# Nanobody mutations against a bacterial DnaJ domain protein

The target is a bacterial heat shock protein, DnaJ domain protein.

Target sequence: MHSFEKIMKAKSLLGLREKASLKEIKNKYKNLMKKWHPDKHKDNYEQATQMSMQINEAYKIILDYCNSYEYPLDEESIKKSTYTPEEWWHNKFGHNQHNI

Starting nanobody, numbered sequentially along the chain: QVQLQESGGGLVQAGGSLRLSCAASGRKSNFVLMGWYRQAPGKERELVATITLSGSTIYADSVRGRFTIARDNAKNTVYLQMNSLNPEDTAVYYCNALPAEQIGDPDGFYWGQGTQVTVSS

Computed backbone of the complex, before any changes:
């Protein structure tokens, strides 16, 4: 696991918000790499190369963070994560009123 | 806004040394790239050295081993130590910097006004 400082710098460099899906992270990476590809920046090749390298390293750090995360996969956790707004409401408040 | 101010240029004899500084002022930002370029009369602007936030560097072949780029992240300042100067190093030296907020825009560099370096034989 990378350090807190390395993960925070990688998040900042990729411009990630406080919550992001893995799909969003991959899309952000791909878009940044397209913009910074050195072949597109002949008059700034060296800085584009440095930026591409930084984007690649930041992406690797963020993927390592995401890949080490343990998702709860028990039935109850999955059920709660898939509630519709109505189901969430009933499970949050319905029991308290039903059996008083 | 970010403003970049170069200093440390001047006249020096061949074989001498100079240290350029470039301080960023205005908005407080982390700069993911800072660099030095130079332009001699009648020539295109060329890279001299560039440095990442983490300290990784690239140098032009013509200056490798003679020049050293360094940065002070607390001061948002980049330096260029120039040793063993020769007359072909005579140019206006420009610094640039890319703040983290501009990473989505490769044209989002800020540039200084430049400082003259003149190396006499």
């Amino acid at each position: 696991m990378h350090s807190f400082e390395k993960i925070m710098k990688a998040k900042s460099l990729l411009g990630l918000r406080e919550k992001a899906s893995l799909k969003e992270i991959k899309n952000k990476y791909k878009n940044l790499m397209k913009k910074w590809h050195p072949d597109k920046h002949k008059d700034n090749y060296e800085q584009a190369t440095q930026m591409s390298m930084q984007i690649n390293e930041a992406y690797k750090i963020i993927l390592d963070y995401c890949n080490s995360y343990e998702y709860p996969l028990d039935e109850e956790s999955i059920k709660k994560s898939t509630y519709t707004p109505e189901e969430w409401w009933h499970n949050k408040f319905g029991h308290n009123q039903h059996n008083i | 806004q970010v403003q970049l101010q170069e200093s440390g240029g001047g006249l020096v004899q061949a074989g001498g040394s100079l240290r350029l500084s470039c301080a960023a002022s205005g908005r407080k930002s982390n700069f993911v790239l800072m660099g030095w370029y130079r332009q001699a009369p009648g020539k295109e602007r060329e890279l001299v050295a560039t440095i990442t936030l983490s300290g990784s560097t690239i140098y032009a072949d013509s200056v490798r081993g003679r020049f050293t780029i360094a940065r002070d992240n607390a001061k948002n300042t980049v330096y260029l130590q120039m040793n063993s100067l020769n007359p072909e190093d005579t140019a206006v030296y420009y610094c640039n910097a890319l703040p983290a907020e501009q990473i989505g825009d490769p044209d989002g560099f800020y540039w200084g006004q430049g400082t003259q370096v003149t190396v006499s034989s």

All structures and binding effects here are computed, and none was measured experimentally.

## Step 1: N30F and T52A

Binder Asn30, in CDR1, has no stable contact with the target, while Thr52 in CDR2 rests against target Gln50 and Gln54. With phenylalanine and alanine in their places, the modelled interaction gets stronger, and this design becomes the template for further mutations.

Phe30 reaches target Lys9 and Ser12. Ala52 keeps the threonine's contacts, and the backbone of binder Leu53 gains a hydrogen bond to target Gln54. The ring probably helps by covering unused helix surface, though this step cannot separate the two mutations.

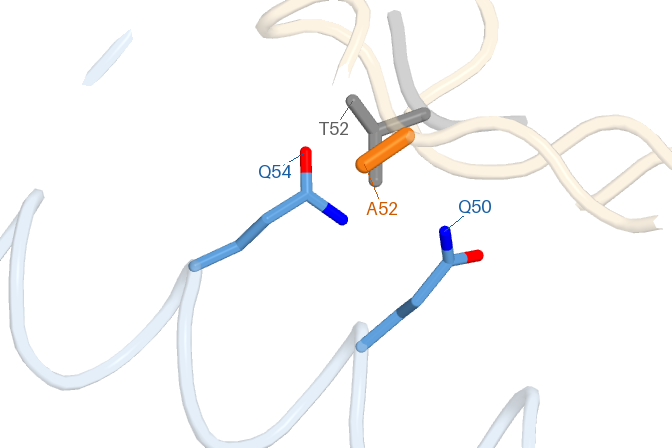
T52A beside target Gln50 and Gln54, with the old side chain in gray, the new one in orange and target residues in blue. Throughout, dashed lines are the polar contacts of just the one model drawn; some don't hold up in repeat predictions, and the text doesn't count them.

## Step 2: V32T

Val32 in CDR1 touches target Leu13 and Met51, and its backbone hydrogen-bonds to Gln54. Threonine leaves the prediction about level, so the template stands.

Thr32 keeps Met51 and the backbone bond but loses Leu13. Its shape resembles valine's, which may explain why the added hydroxyl is tolerated.

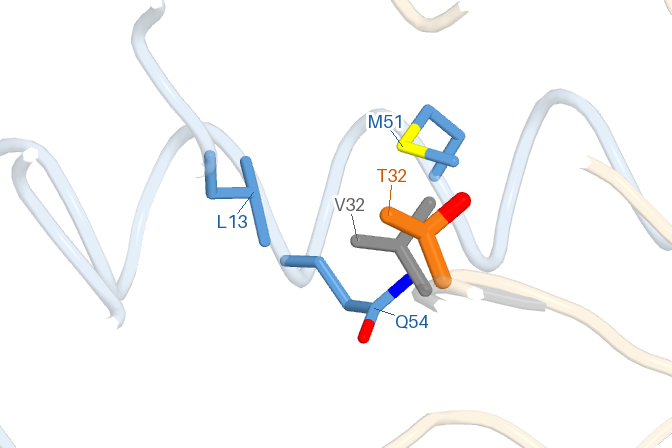
V32T with target Leu13, Met51 and Gln54.

## Step 3: L33E and G104V

Leu33 in CDR1 lies against target Gln47, Gln50 and Met51, and Gly104 in CDR3 makes a backbone hydrogen bond to target Lys35. The glutamate and valine variant comes out far behind in the prediction and is dropped.

The complex cannot be placed reliably, leaving no new contacts to read. Burying a charge at position 33 could be costly, as could forcing a branched residue onto a glycine's backbone.

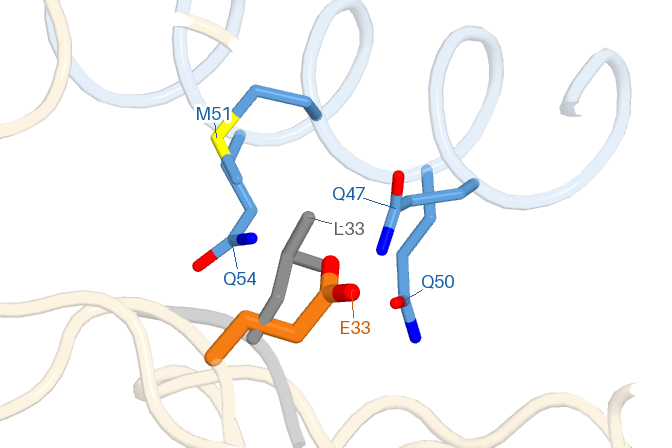
L33E with target Gln47, Gln50, Met51 and Gln54.

## Step 4: L33Q and I58V

Leu33 now becomes glutamine, while CDR2's Ile58, which contacts target Glu46 and Gln50, shortens to valine. The modelled interaction gets much weaker, and neither mutation is kept.

Gln33 retains the leucine's neighbours and adds hydrogen bonds to target Gln50 and the backbone of Gln47. Binder Leu98 also reaches target Met51, but Val58 loses Glu46 and only grazes Gln50. The new bonds may not repay the cost of removing water from an amide, or the lost packing at 58 may dominate.

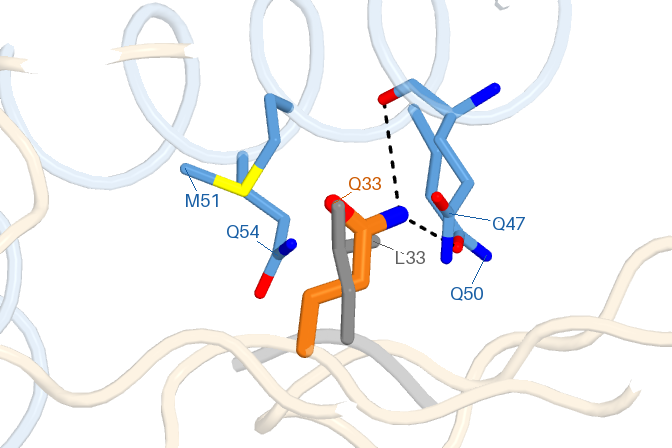
L33Q with target Gln47, Gln50, Met51 and Gln54.

## Step 5: A52S and I58Y

In CDR2, Ala52 touches target Gln50 and Gln54, and Ile58 spans Glu46 and Gln50. Serine and tyrosine at these positions come out behind in the prediction, and the template is unchanged.

Ser52 preserves the alanine's contacts, whereas Tyr58 holds only Glu46. Binder Leu98 again gains target Met51. Both replacements of Ile58 loosen its hold on Gln50, suggesting that isoleucine fits best, although neither is tested alone.

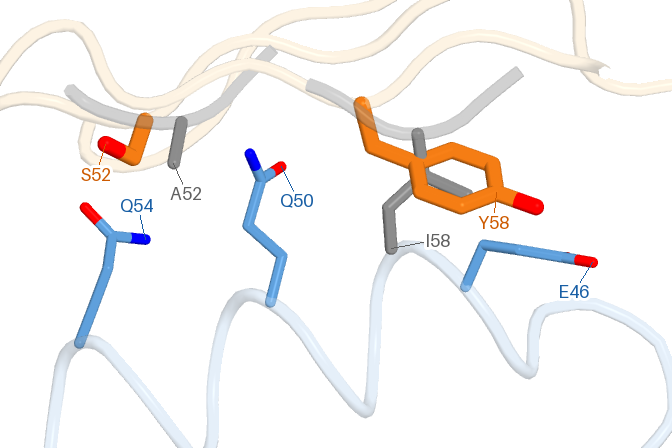
A52S and I58Y with target Glu46, Gln50 and Gln54.

## Step 6: K28I

Lys28 in CDR1 makes no lasting contact with the target. Isoleucine here strengthens the modelled interaction and enters the template.

Ile28 makes no lasting contact either, and binder Ala52 loses its contact with target Gln50. The contacts do not explain the gain; an indirect effect through loop shape or reduced positive charge is possible.

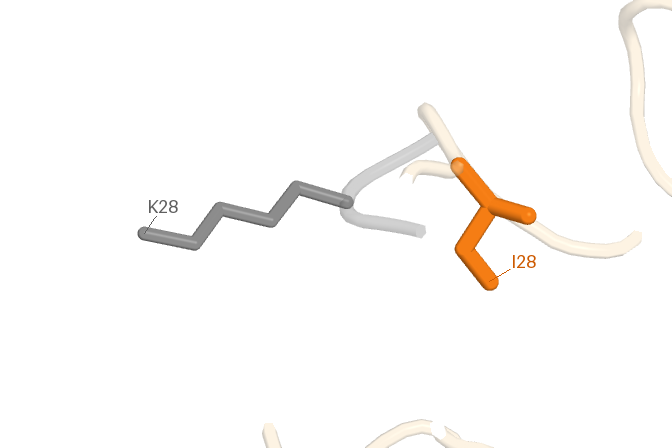
K28I, with the old binder overlaid on the new pose and no target residue near enough to draw.

## Step 7: G35L and L98I

Gly35, at the end of CDR1, only brushes target Gln47, and Leu98 in CDR3 leans on target Trp36. Changing them to leucine and isoleucine puts the design far behind in the prediction. Both are discarded.

Ile98 keeps Trp36 and adds Met51, while Leu35 still hardly meets Gln47. Elsewhere, binder Tyr37 loses its hydrogen bond to target Asn44, and binder Thr50 loses both its bond and its packing with Gln47. Added bulk at 35 plausibly disturbs these neighbours, though Ile98 may contribute.

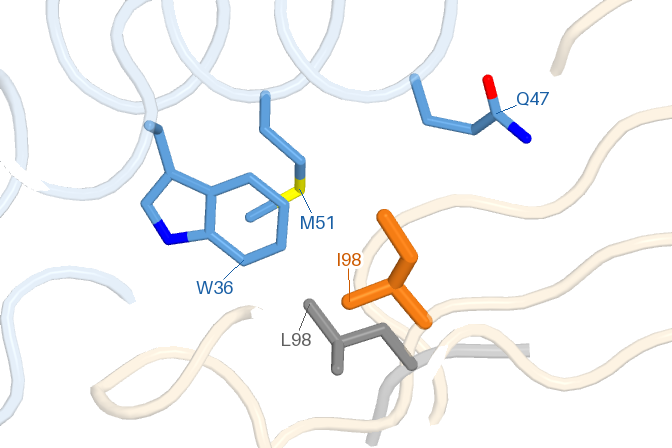
L98I with target Trp36, Gln47 and Met51.

## Step 8: V32P and G104A

In the current template, Val32 touches target Met51 and bonds to Gln54 through its backbone, while the Gly104 backbone bonds to target Lys35. With proline at 32 and alanine at 104, the modelled interaction holds roughly steady, and the pair is not adopted.

Both backbone bonds survive, and Pro32 adds target Leu13. Binder Phe30 also reaches Leu13, and binder Thr50 meets target Glu46. Either these extra contacts are worth little, or Ala104 offsets them.

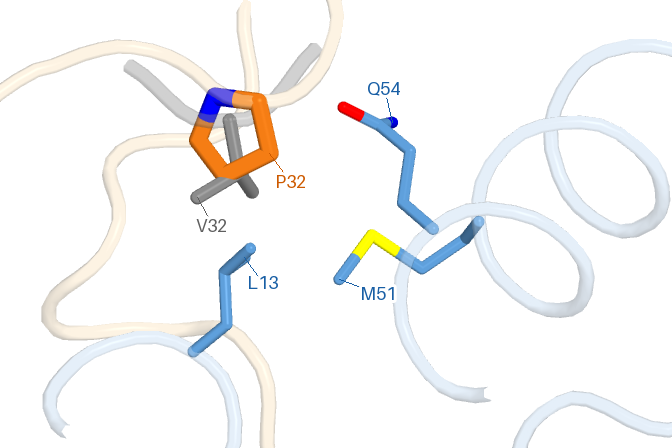
V32P with target Leu13, Met51 and Gln54.

## Step 9: A52T and I103V

Ala52, now touching only target Gln54, reverts to threonine. Valine replaces CDR3's Ile103, which sits against target Leu13, Leu32 and Met51 and makes a backbone hydrogen bond to Trp36. The prediction shows no clear change, so the template stays.

Val103 keeps all the isoleucine's contacts, Thr52 regains target Gln50, and binder Leu98 picks up Met51. However, binder Tyr37 loses its bond to Asn44 and its packing against Gln47, and binder Thr50 loses its bond to Gln47. Gains and losses may cancel.

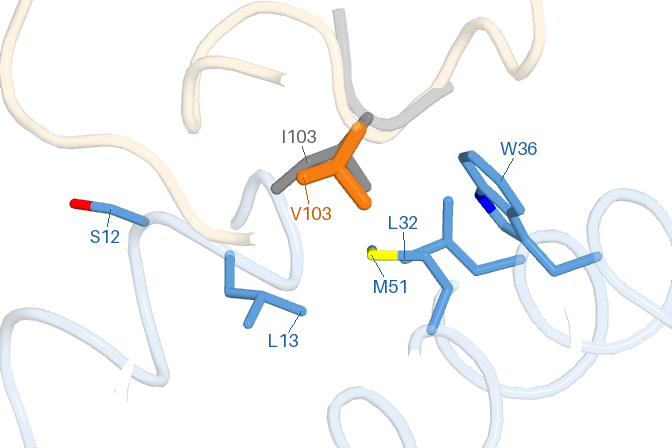
I103V with target Ser12, Leu13, Leu32, Trp36 and Met51.

## Step 10: T57A

Thr57 in CDR2 has only marginal contact with target Gln50. The alanine variant finishes about even in the prediction and is set aside.

Ala57 is just as peripheral, suggesting that this side chain contributes little to the interface.

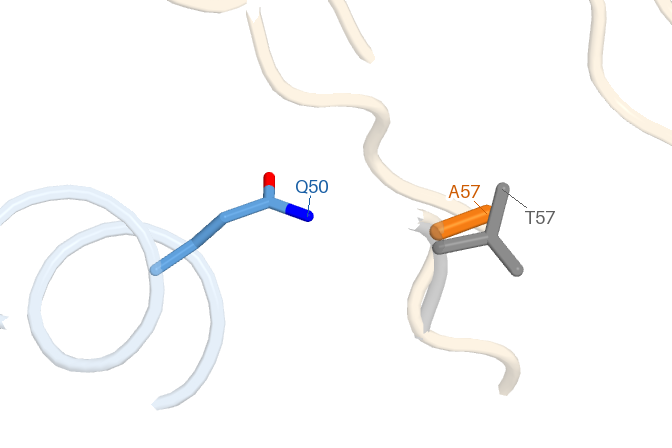
T57A near target Gln50.

## Step 11: I51N

Ile51, also in CDR2, scarcely reaches target Gln50. Asparagine makes little difference to the modelled interaction and is not carried forward.

Asn51 remains at the margin. Nearby in the binder, Ala52 regains target Gln50, Ser56 adds a hydrogen bond to it, and the Ser54 backbone bonds to target Gln54. Such exposed bonds may merely replace bonds to water.

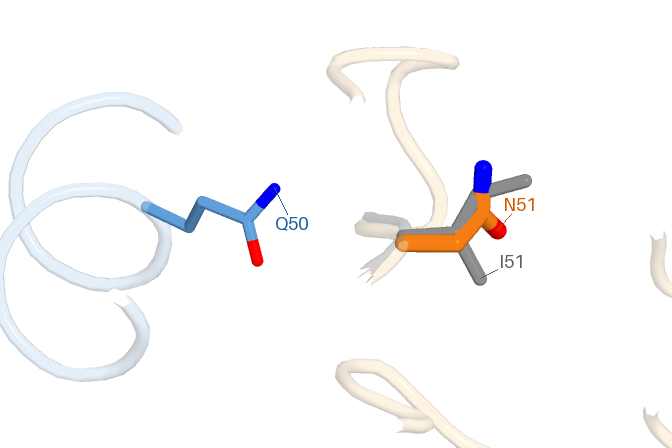
I51N near target Gln50.

## Step 12: N96Y

Asn96, at the base of CDR3, hydrogen-bonds to target Gln47. With tyrosine there, the modelled interaction weakens sharply, so the template keeps asparagine.

Tyr96 still bonds to Gln47 and also presses against it, and binder Leu98 gains target Met51. But binder Thr50 loses its hold on Gln47 and its backbone bond to target Gln50. The large ring seems to preserve its own bond at the expense of the surrounding network.

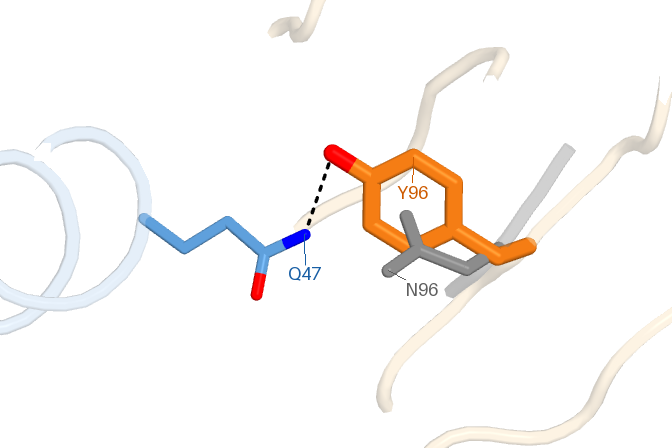
N96Y with target Gln47.

## Step 13: L33Y and T50N

Leu33, lying against target Gln47, Gln50 and Met51, becomes tyrosine. Asparagine replaces CDR2's Thr50, which both contacts and hydrogen-bonds to those target glutamines. This pair falls far behind in the prediction and is dropped.

Tyr33 loses Gln50, and Asn50 retains only a hydrogen bond to it. In the framework, Tyr37 loses its bond to target Asn44 and its packing against Gln47, and Leu47 leaves target Glu46. Binder Ala52 gains Gln50 and Ile103 gains target Ile55, apparently too little to compensate. Either mutation could be upsetting the fit along this helix.

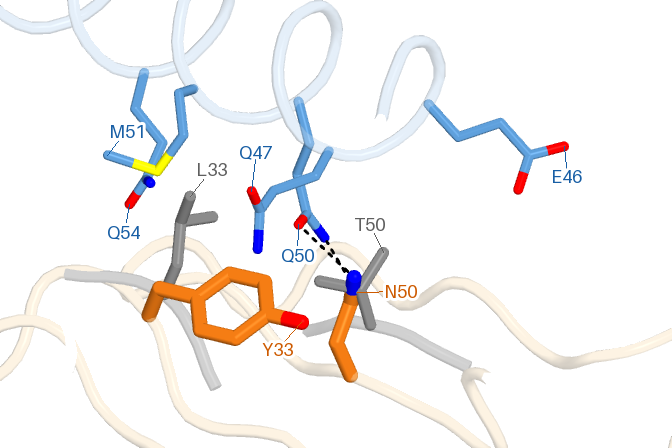
L33Y and T50N with target Glu46, Gln47, Gln50, Met51 and Gln54.

## Step 14: N96D

Binder Asn96, with its hydrogen bond to target Gln47, changes to aspartate. The modelled interaction gets much weaker, and the template stands.

No dependable binding arrangement emerges. Aspartate matches asparagine in size but carries a charge and cannot donate a side-chain hydrogen bond. Together with the tyrosine result, this suggests that the site needs a compact, neutral polar group.

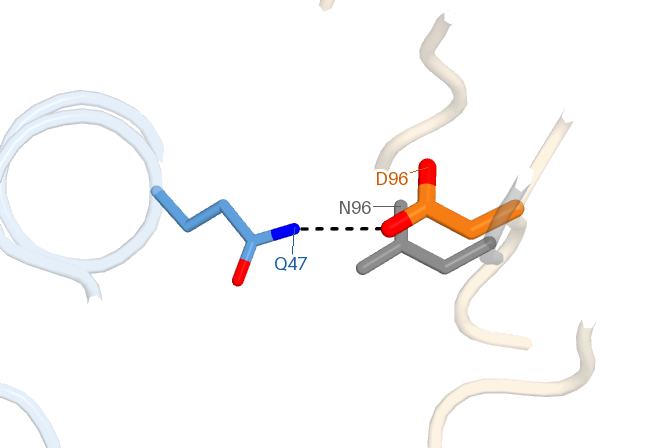
N96D with target Gln47.

## Step 15: V32P and A100V

Proline again replaces Val32, which contacts target Met51 and, through its backbone, Gln54. Valine replaces CDR3's Ala100, which has no persistent target contact. The design comes out ahead in the prediction and becomes the template.

Val100 reaches target Ser12 and Leu13. As in step 8, Pro32 keeps the valine's contacts and adds Leu13, binder Phe30 gains Leu13, and binder Thr50 gains Glu46. Since that step was neutral, Val100 may be the difference, extending the nonpolar cover over Leu13. Neither mutation is tested alone, however.

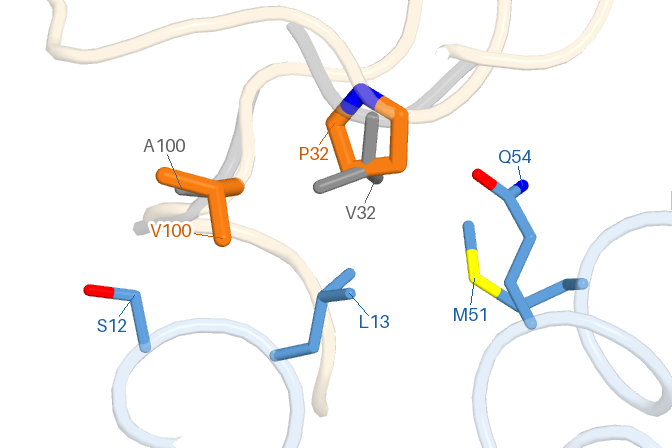
V32P and A100V with target Ser12, Leu13, Met51 and Gln54.

## Step 16: I103P

Binder Ile103 nestles among target Leu13, Leu32 and Met51, with its backbone bonded to Trp36. Proline makes the modelled interaction weaker and is not kept.

Pro103 has no stable target contact. Binder Phe30 and Val100 both lose Leu13, and binder Thr50 loses Glu46, although Leu98 gains Met51. Valine kept this position's contacts in step 9, so proline's constrained backbone probably pulls the loop away.

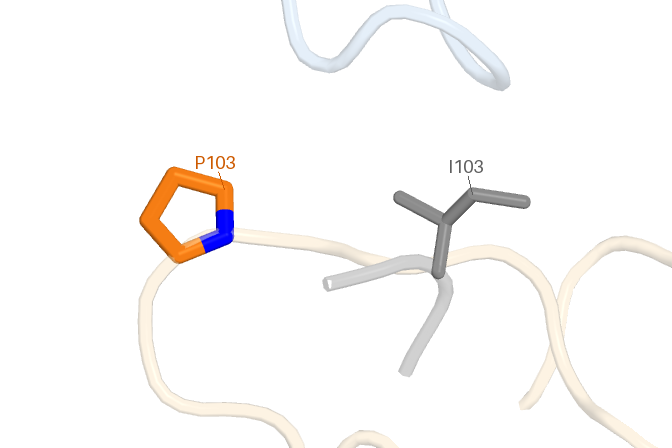
I103P, with the old binder overlaid on the new pose and no target residue near enough to draw.

## Step 17: F30V

Binder Phe30 now covers target Lys9, Ser12 and Leu13. Valine comes out behind in the prediction, so phenylalanine stays.

Val30 makes no lasting contact, and binder Val100 loses Leu13, though binder Leu33 gains target Trp36. Asparagine also failed to engage from this position, so the ring's reach appears to matter more than hydrophobicity alone.

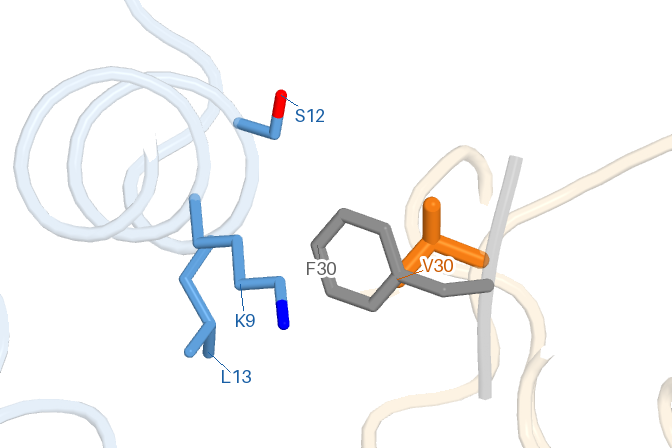
F30V with target Lys9, Ser12 and Leu13.

## The resulting design

The best design is the template from step 15, carrying K28I, N30F, V32P, T52A and A100V. It comes out far ahead of the starting nanobody in the prediction, with moderate confidence in the modelled interface.

Final sequence: QVQLQESGGGLVQAGGSLRLSCAASGRISFFPLMGWYRQAPGKERELVATIALSGSTIYADSVRGRFTIARDNAKNTVYLQMNSLNPEDTAVYYCNALPVEQIGDPDGFYWGQGTQVTVSS

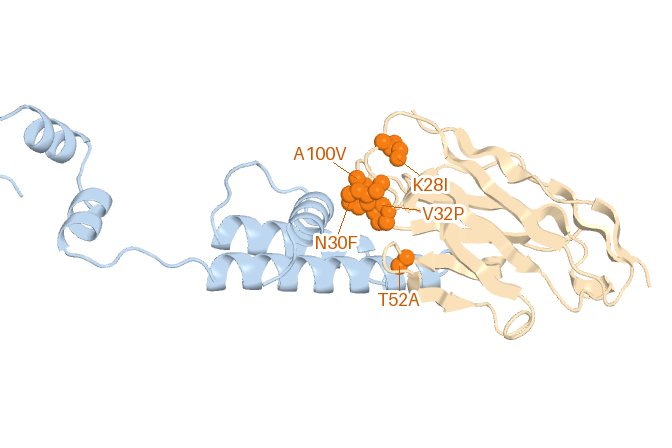
The final complex, with the target in pale blue, the binder in pale orange and the side chains that differ from the start as orange spheres.

## What this target wants from a binder

The predictions favor nonpolar cover over target Leu13, Leu32, Trp36 and Met51 and the adjoining Lys9 and Ser12. On the binder, that means a large ring at 30, proline at 32 paired with valine at 100, and a branched aliphatic residue at 103. Leu98, Pro106 and Phe109 rest against target Trp36, though none is varied alone. Isoleucine at 28 is favored without any direct contact.

Around target Gln47 and Gln50, the predictions favor a snug, neutral hydrogen-bond network from binder Tyr37, Thr50 and Asn96, flanked by Leu33 and Ile58, with glycine at 35. Binder positions 32, 51 and 57 tolerate the substitutions tried, and 52 appears to accept alanine or threonine.

They argue against charge or bulk at 96, proline at 103 and a short side chain at 30. Every design replacing Leu33 also falls far behind, though always alongside another mutation. Extra contacts are a poor guide when they come at the expense of the network around target Gln47.